# Mutating a nanobody against a PaaI family thioesterase

Our target was a bacterial PaaI family thioesterase: MRLLYLGDGEASFEAFPSRKFYNPQQRTHGGYAAALLDSAMGCAIFSRLGKESNFGTIELKVNFVRGIFAETGRLTCTGKVIHFGRRIQTAEARIIDAAGKLYAHGSGTFMVYNE

Our starting nanobody, numbered sequentially along its chain, was: QVQLVESGGGLVQAGDSLRLSCAASGRTSRVLLPAWFRQAPGKEREFVAAIVVMFGLTYYADSVRGRFTISKDNAKNTVNLRMNSLKSEDTAIYYCAAARVFRLDLISRPEQYDYWGQGTQVTVSS

Predicted structure:
Amino acid sequence: MRLLYLGDGEASFEAFPSRKFYNPQQRTHGGYAAALLDSAMGCAIFSRLGKESNFGTIELKVNFVRGIFAETGRLTCTGKVIHFGRRIQTAEARIIDAAGKLYAHGSGTFMVYNE
Amino acid sequence: QVQLVESGGGLVQAGDSLRLSCAASGRTSRVLLPAWFRQAPGKEREFVAAIVVMFGLTYYADSVRGRFTISKDNAKNTVNLRMNSLKSEDTAIYYCAAARVFRLDLISRPEQYDYWGQGTQVTVSS
């Protein structure tokens, strides 16, 4: 994964799927898409919290729209903050290719652990 | 309202090492991209190095890669530039800069950076 931009409640990454993430049916494991979405959402939240905040995912929902293969090529995963409270944050994210096709999207709930 | 103060500049001989430090104060929690730029007499301000705070990812201009190291000291809230194998071409005023929001493909663009220090002179004699 490679960061493309970060700030003001938004983050974007590029990623290149590979066969090392395949399940037995020769497509990327659902956990691959979930990890990209969670990372994009978490970084979007971090961009508003800053360096002195500790937070983590407490809920993640993923919708798998298209299968991801090594041949899919470059994917962009973009996360955006939906709600930014003092203790609870929510975000959404999506994975698209260069042509704009949607592969997965989801939302998550996050919590700040520092007092 | 971020203030940046550089320190550590001075006169050294070619081949020497020098360490610059940038202390940040004010609303520093939202500074996501600290960087160093430099400006030699008669030249444009040029990118030297940057660090993405969240990931610790470092970026360098080709002219300094392998010789300079940017790092963040979380305990002291400073961003440091260790400069090894200094050359006369490294003579410049070195500026600490910071961005709150950034695109990585624009990391070398001074326009991306919101906050700037006053600069510190580094002079490398032959």

Nothing here was measured in a lab; every structure and every outcome was a computer prediction.

## Round 1: Thr28 to His, Phe102 to Pro

This pair, in the nanobody's CDR1 and CDR3 loops, gave a predicted loss against the starting design, which remained the running best. Neither could be placed reliably on the target, so we had no contacts to explain why.

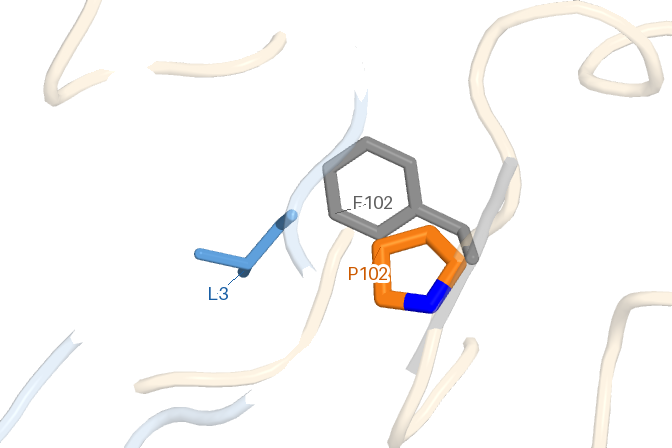
Phe102 to Pro near target Leu3, with the old binder overlaid on the new pose; old side chains are gray, new ones orange and target residues blue. In every panel, a dashed line is a polar contact in that particular model; only those that persist from model to model count as bonds in the text.

## Round 2: Met54 to Trp, Val101 to Trp, Phe102 to Val

These CDR2 and CDR3 mutations underperformed in silico. They added two bulky rings and removed another, but with the docking still uncertain, we could blame none individually.

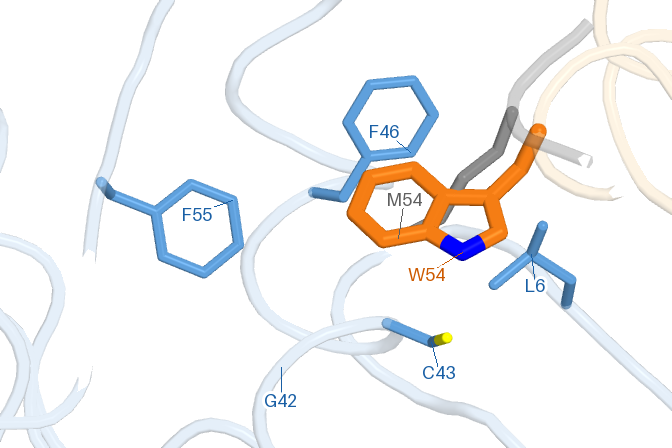
Met54 to Trp, with target Leu6, Cys43 and Phe46.

## Round 3: Ser29 to Gln, Phe55 to Leu

Here the computed outcome was essentially unchanged. A longer polar side chain in CDR1 and a smaller hydrophobic one in CDR2 left the pose unresolved, and neither was kept.

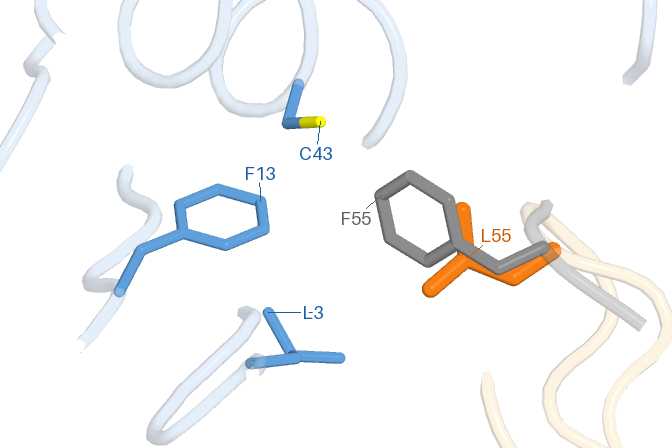
Phe55 to Leu, with target Leu3, Phe13 and Cys43.

## Round 4: Arg103 to Asn

This CDR3 mutation was computed to be unfavorable. It removed a long, positively charged side chain, but no dependable pose showed what that had cost.

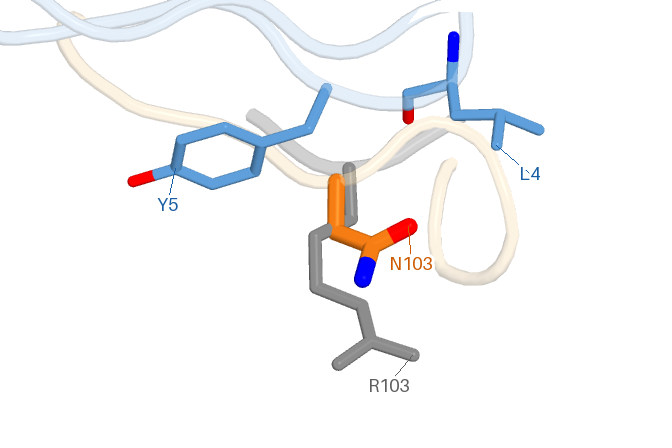
Arg103 to Asn, with target Leu4 and Tyr5.

## Round 5: Val101 to Thr

This CDR3 mutation brought a predicted gain and became the running best. Now we had a credible pose, with Thr101 resting against target Gly7. Threonine keeps valine's branched shape but trades a methyl for a hydroxyl, which may suit the exposed backbone where the target's strand ends.

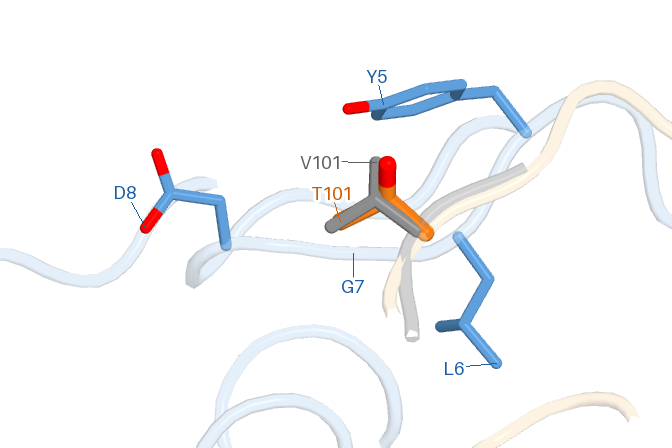
Val101 to Thr, with target Tyr5, Leu6, Gly7 and Asp8.

## Round 6: Val31 to Phe, Phe102 to Glu

The result was a large predicted loss, and the pose became unreliable. In CDR1, Val31 had only grazed target Gly50. But in CDR3, Phe102 had packed against target Leu3 and Leu6, with a backbone hydrogen bond to Leu6. A charge among those leucines was plausibly costly, though the added bulk at 31 may also have mattered.

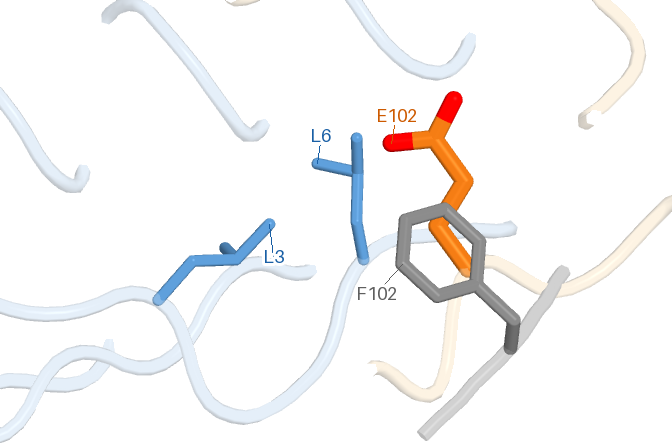
Phe102 to Glu, overlaid on the earlier pose, with target Leu3 and Leu6.

## Round 7: Met54 to Arg, Leu104 to Tyr

Together these outperformed the running best in silico and were carried forward. In CDR2, Met54 had touched target Leu6, Cys43 and Phe46; arginine retained only Phe46. In CDR3, Tyr104 lay against target Arg2 and Leu4 instead of Leu3, preserving the backbone hydrogen bond to Leu4.

Notice the neighbors, too. Binder Phe55 gained contact with target Phe46, binder Leu57 with Leu3, and binder Phe102 with Leu4. The hydrophobic surfaces may have fitted together better, though we could not credit either mutation alone.

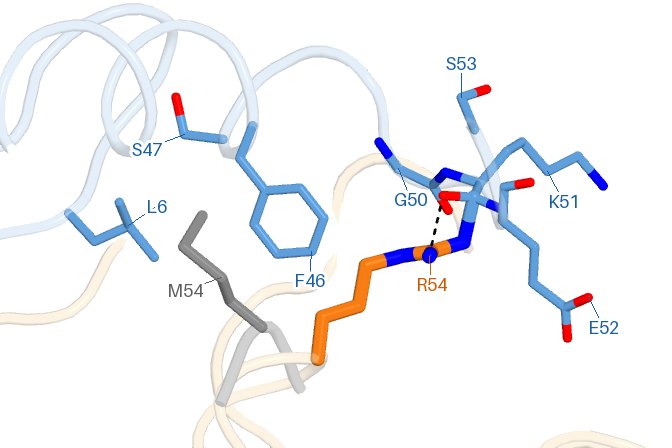
Met54 to Arg, with target residues including Leu6, Phe46 and Ser47.

## Round 8: Ser29 to Ile, Leu32 to Gln, Pro110 to Leu

This trio was computed to be strongly unfavorable, leaving no trustworthy pose. In CDR1, Ser29 had brushed target Gly50, and Leu32 had packed against target Leu6. Pro110, in CDR3, had made no lasting contact, although a proline can matter by restraining its loop.

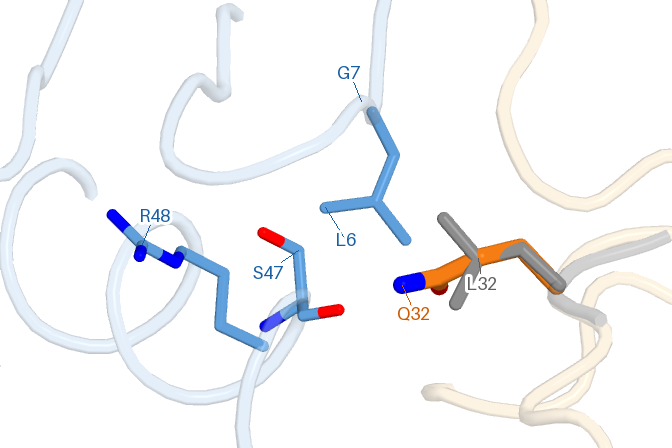
Leu32 to Gln, overlaid on the earlier pose, with target Leu6, Gly7, Ser47 and Arg48.

## Round 9: Ser29 to Ile, Leu32 to Gln, Leu106 to Glu

This trio delivered a predicted gain and became the running best. Gln32 still packed against target Leu6, and its amide added something leucine could not: hydrogen bonds to the backbone of target Gly7 and Ser47. Binder Arg30 gained contact with target Arg48, while binder Arg54 reached Leu6 and hydrogen-bonded to the backbone of Phe46. Neither Ile29 nor CDR3's Glu106 held a steady contact.

Compare that with round 8. The CDR1 mutations were identical, so the difference lay in keeping Pro110, introducing Glu106, or both, perhaps through the shape of CDR3.

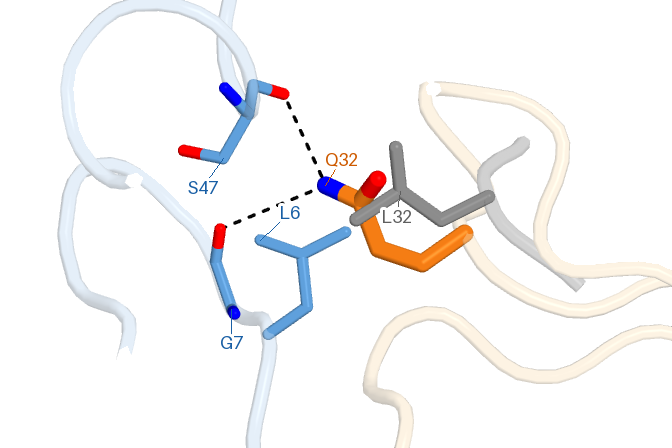
Leu32 to Gln, with target Leu6, Gly7 and Ser47.

## Round 10: Val31 to Leu

This CDR1 mutation underperformed in silico. Neither side chain consistently touched the target, so the contacts offered no explanation.

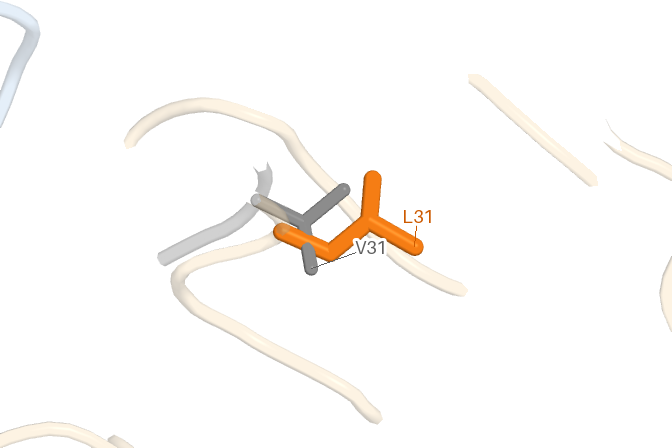
Val31 to Leu, with no target residue close enough to draw.

## Round 11: Val31 to Leu, Arg109 to Leu, Glu111 to Gly

Adding two CDR3 mutations to Leu31 also produced a predicted loss. None of these positions engaged the target, before or after, yet the interface shifted. Binder Gln32 lost its hydrogen bond to target Gly7, and binder Arg54 its packing against Ser47. In the framework, Asn77 gained a hydrogen bond to target Lys51, but Lys72 came near that same positive charge. These shifts may have contributed, though Leu31 alone had already been unfavorable.

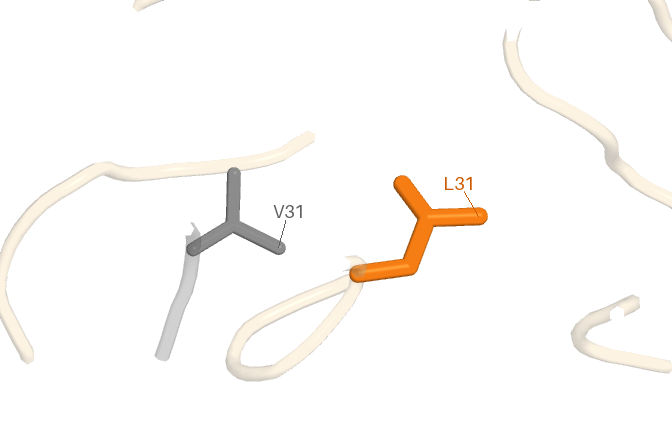
Val31 to Leu, with the old binder overlaid on the new pose and no target residue close enough to draw.

## Round 12: Leu57 to Ile

This CDR2 mutation was computed to be roughly neutral and was not kept. Leucine had packed against target Leu3, whereas isoleucine only skimmed it, suggesting that this contact tolerated some loosening.

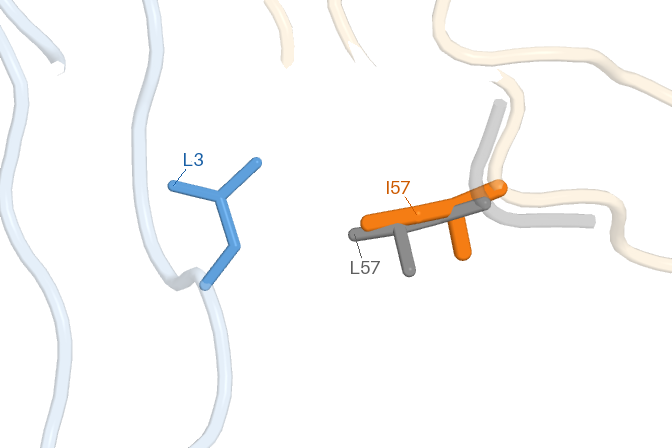
Leu57 to Ile, with target Leu3.

## Round 13: Leu33 to Thr, Val53 to Leu

Here we saw a large predicted loss, and the docking became uncertain. Neither Leu33 in CDR1 nor Val53 in CDR2 had steadily touched the target. Each, however, sat beside a contact residue, Gln32 or Arg54, so they may have supported the loops from behind.

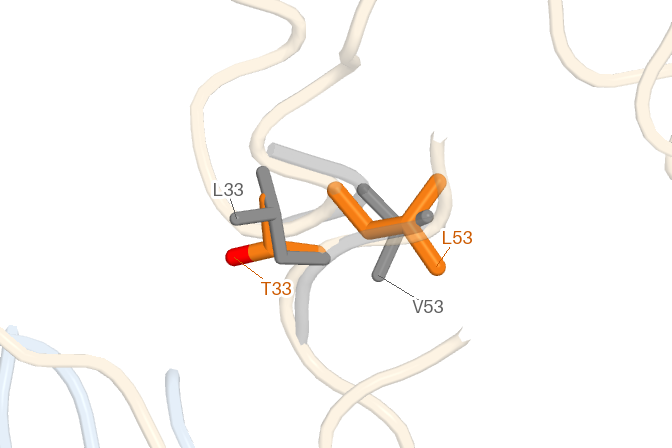
Leu33 to Thr and Val53 to Leu, overlaid on the earlier pose, with no target residue close enough to draw.

## Round 14: Val31 to Leu, Leu57 to Ile

The combination underperformed the running best in silico. Leu31 again made no stable contact, and Ile57 again loosened the packing on target Leu3. Given rounds 10 and 12, Leu31 was the likelier cause.

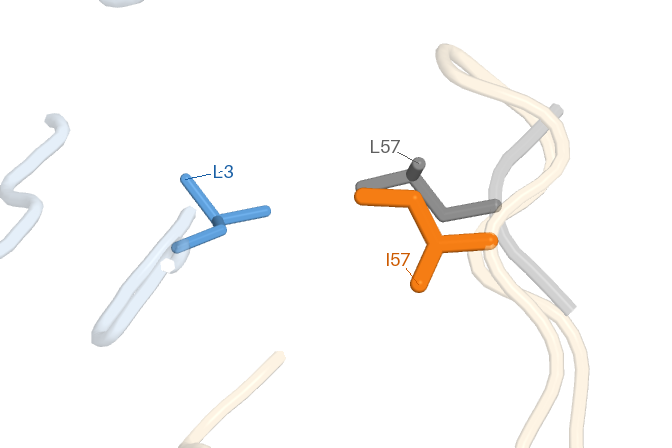
Leu57 to Ile, with target Leu3.

## Round 15: Phe102 to Leu

This CDR3 mutation was computed to be strongly unfavorable. Phenylalanine had spanned target Leu3, Leu4, Tyr5 and Leu6, with a backbone hydrogen bond to Leu6. With leucine, the nanobody adopted a different pose, that bond disappeared, and residue 102 touched only Leu6 and Ser47. Being hydrophobic was apparently not enough; the broad ring probably helped hold CDR3 along the strand.

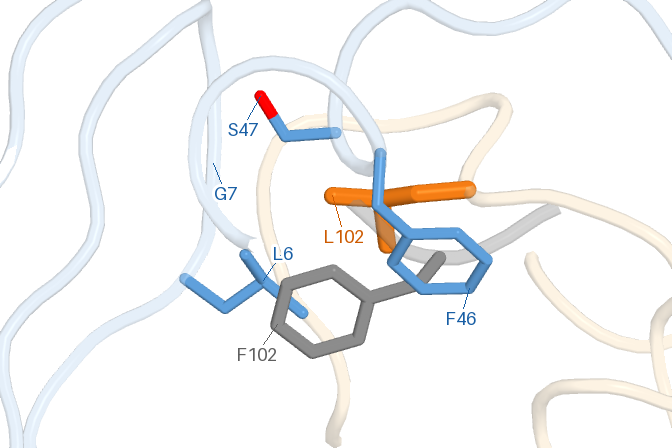
Phe102 to Leu, with the old binder overlaid on the new pose, and target Leu6, Gly7, Phe46 and Ser47.

## What this target wanted from a binder

The overall best came from round 9 and carried Ile29, Gln32, Arg54, Thr101, Tyr104 and Glu106. It showed a large predicted gain over the start, with a moderately confident interface.

Its sequence was: QVQLVESGGGLVQAGDSLRLSCAASGRTIRVQLPAWFRQAPGKEREFVAAIVVRFGLTYYADSVRGRFTISKDNAKNTVNLRMNSLKSEDTAIYYCAAARTFRYDEISRPEQYDYWGQGTQVTVSS

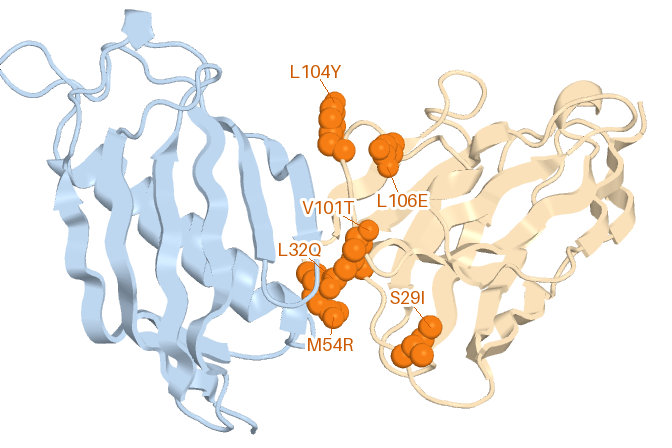
The final complex, with the target pale blue, the binder pale orange and the mutated side chains as orange spheres.

So what did the predictions favor? First, they favored CDR3 lying along the target strand from Arg2 to Gly7, with backbone hydrogen bonds from Phe102 to Leu6 and from Tyr104 to Leu4. That arrangement used a small polar threonine at 101, an aromatic ring at 102, Arg103 against target Tyr5, and a tyrosine at 104 that also hydrogen-bonded to target Arg2.

Second, they favored hydrophobic cover, with binder Phe55 over target Leu3, Leu6, Cys43 and Phe46, and leucine or isoleucine at 57 beside Leu3.

Third, they favored long polar side chains that could both pack and hydrogen-bond to backbone around the end of the target's helix. Binder Arg30 reached Arg48, Gln32 reached Gly7 and Ser47, and Arg54 reached Phe46, Ser47 and Leu49.

And what did they disfavor? Every variant that replaced Phe102 or enlarged Val31 underperformed, as did Arg103 to Asn. Variants altering Leu33 with Val53, or including Pro110 to Leu, fared far worse, so even residues with no steady target contact called for caution.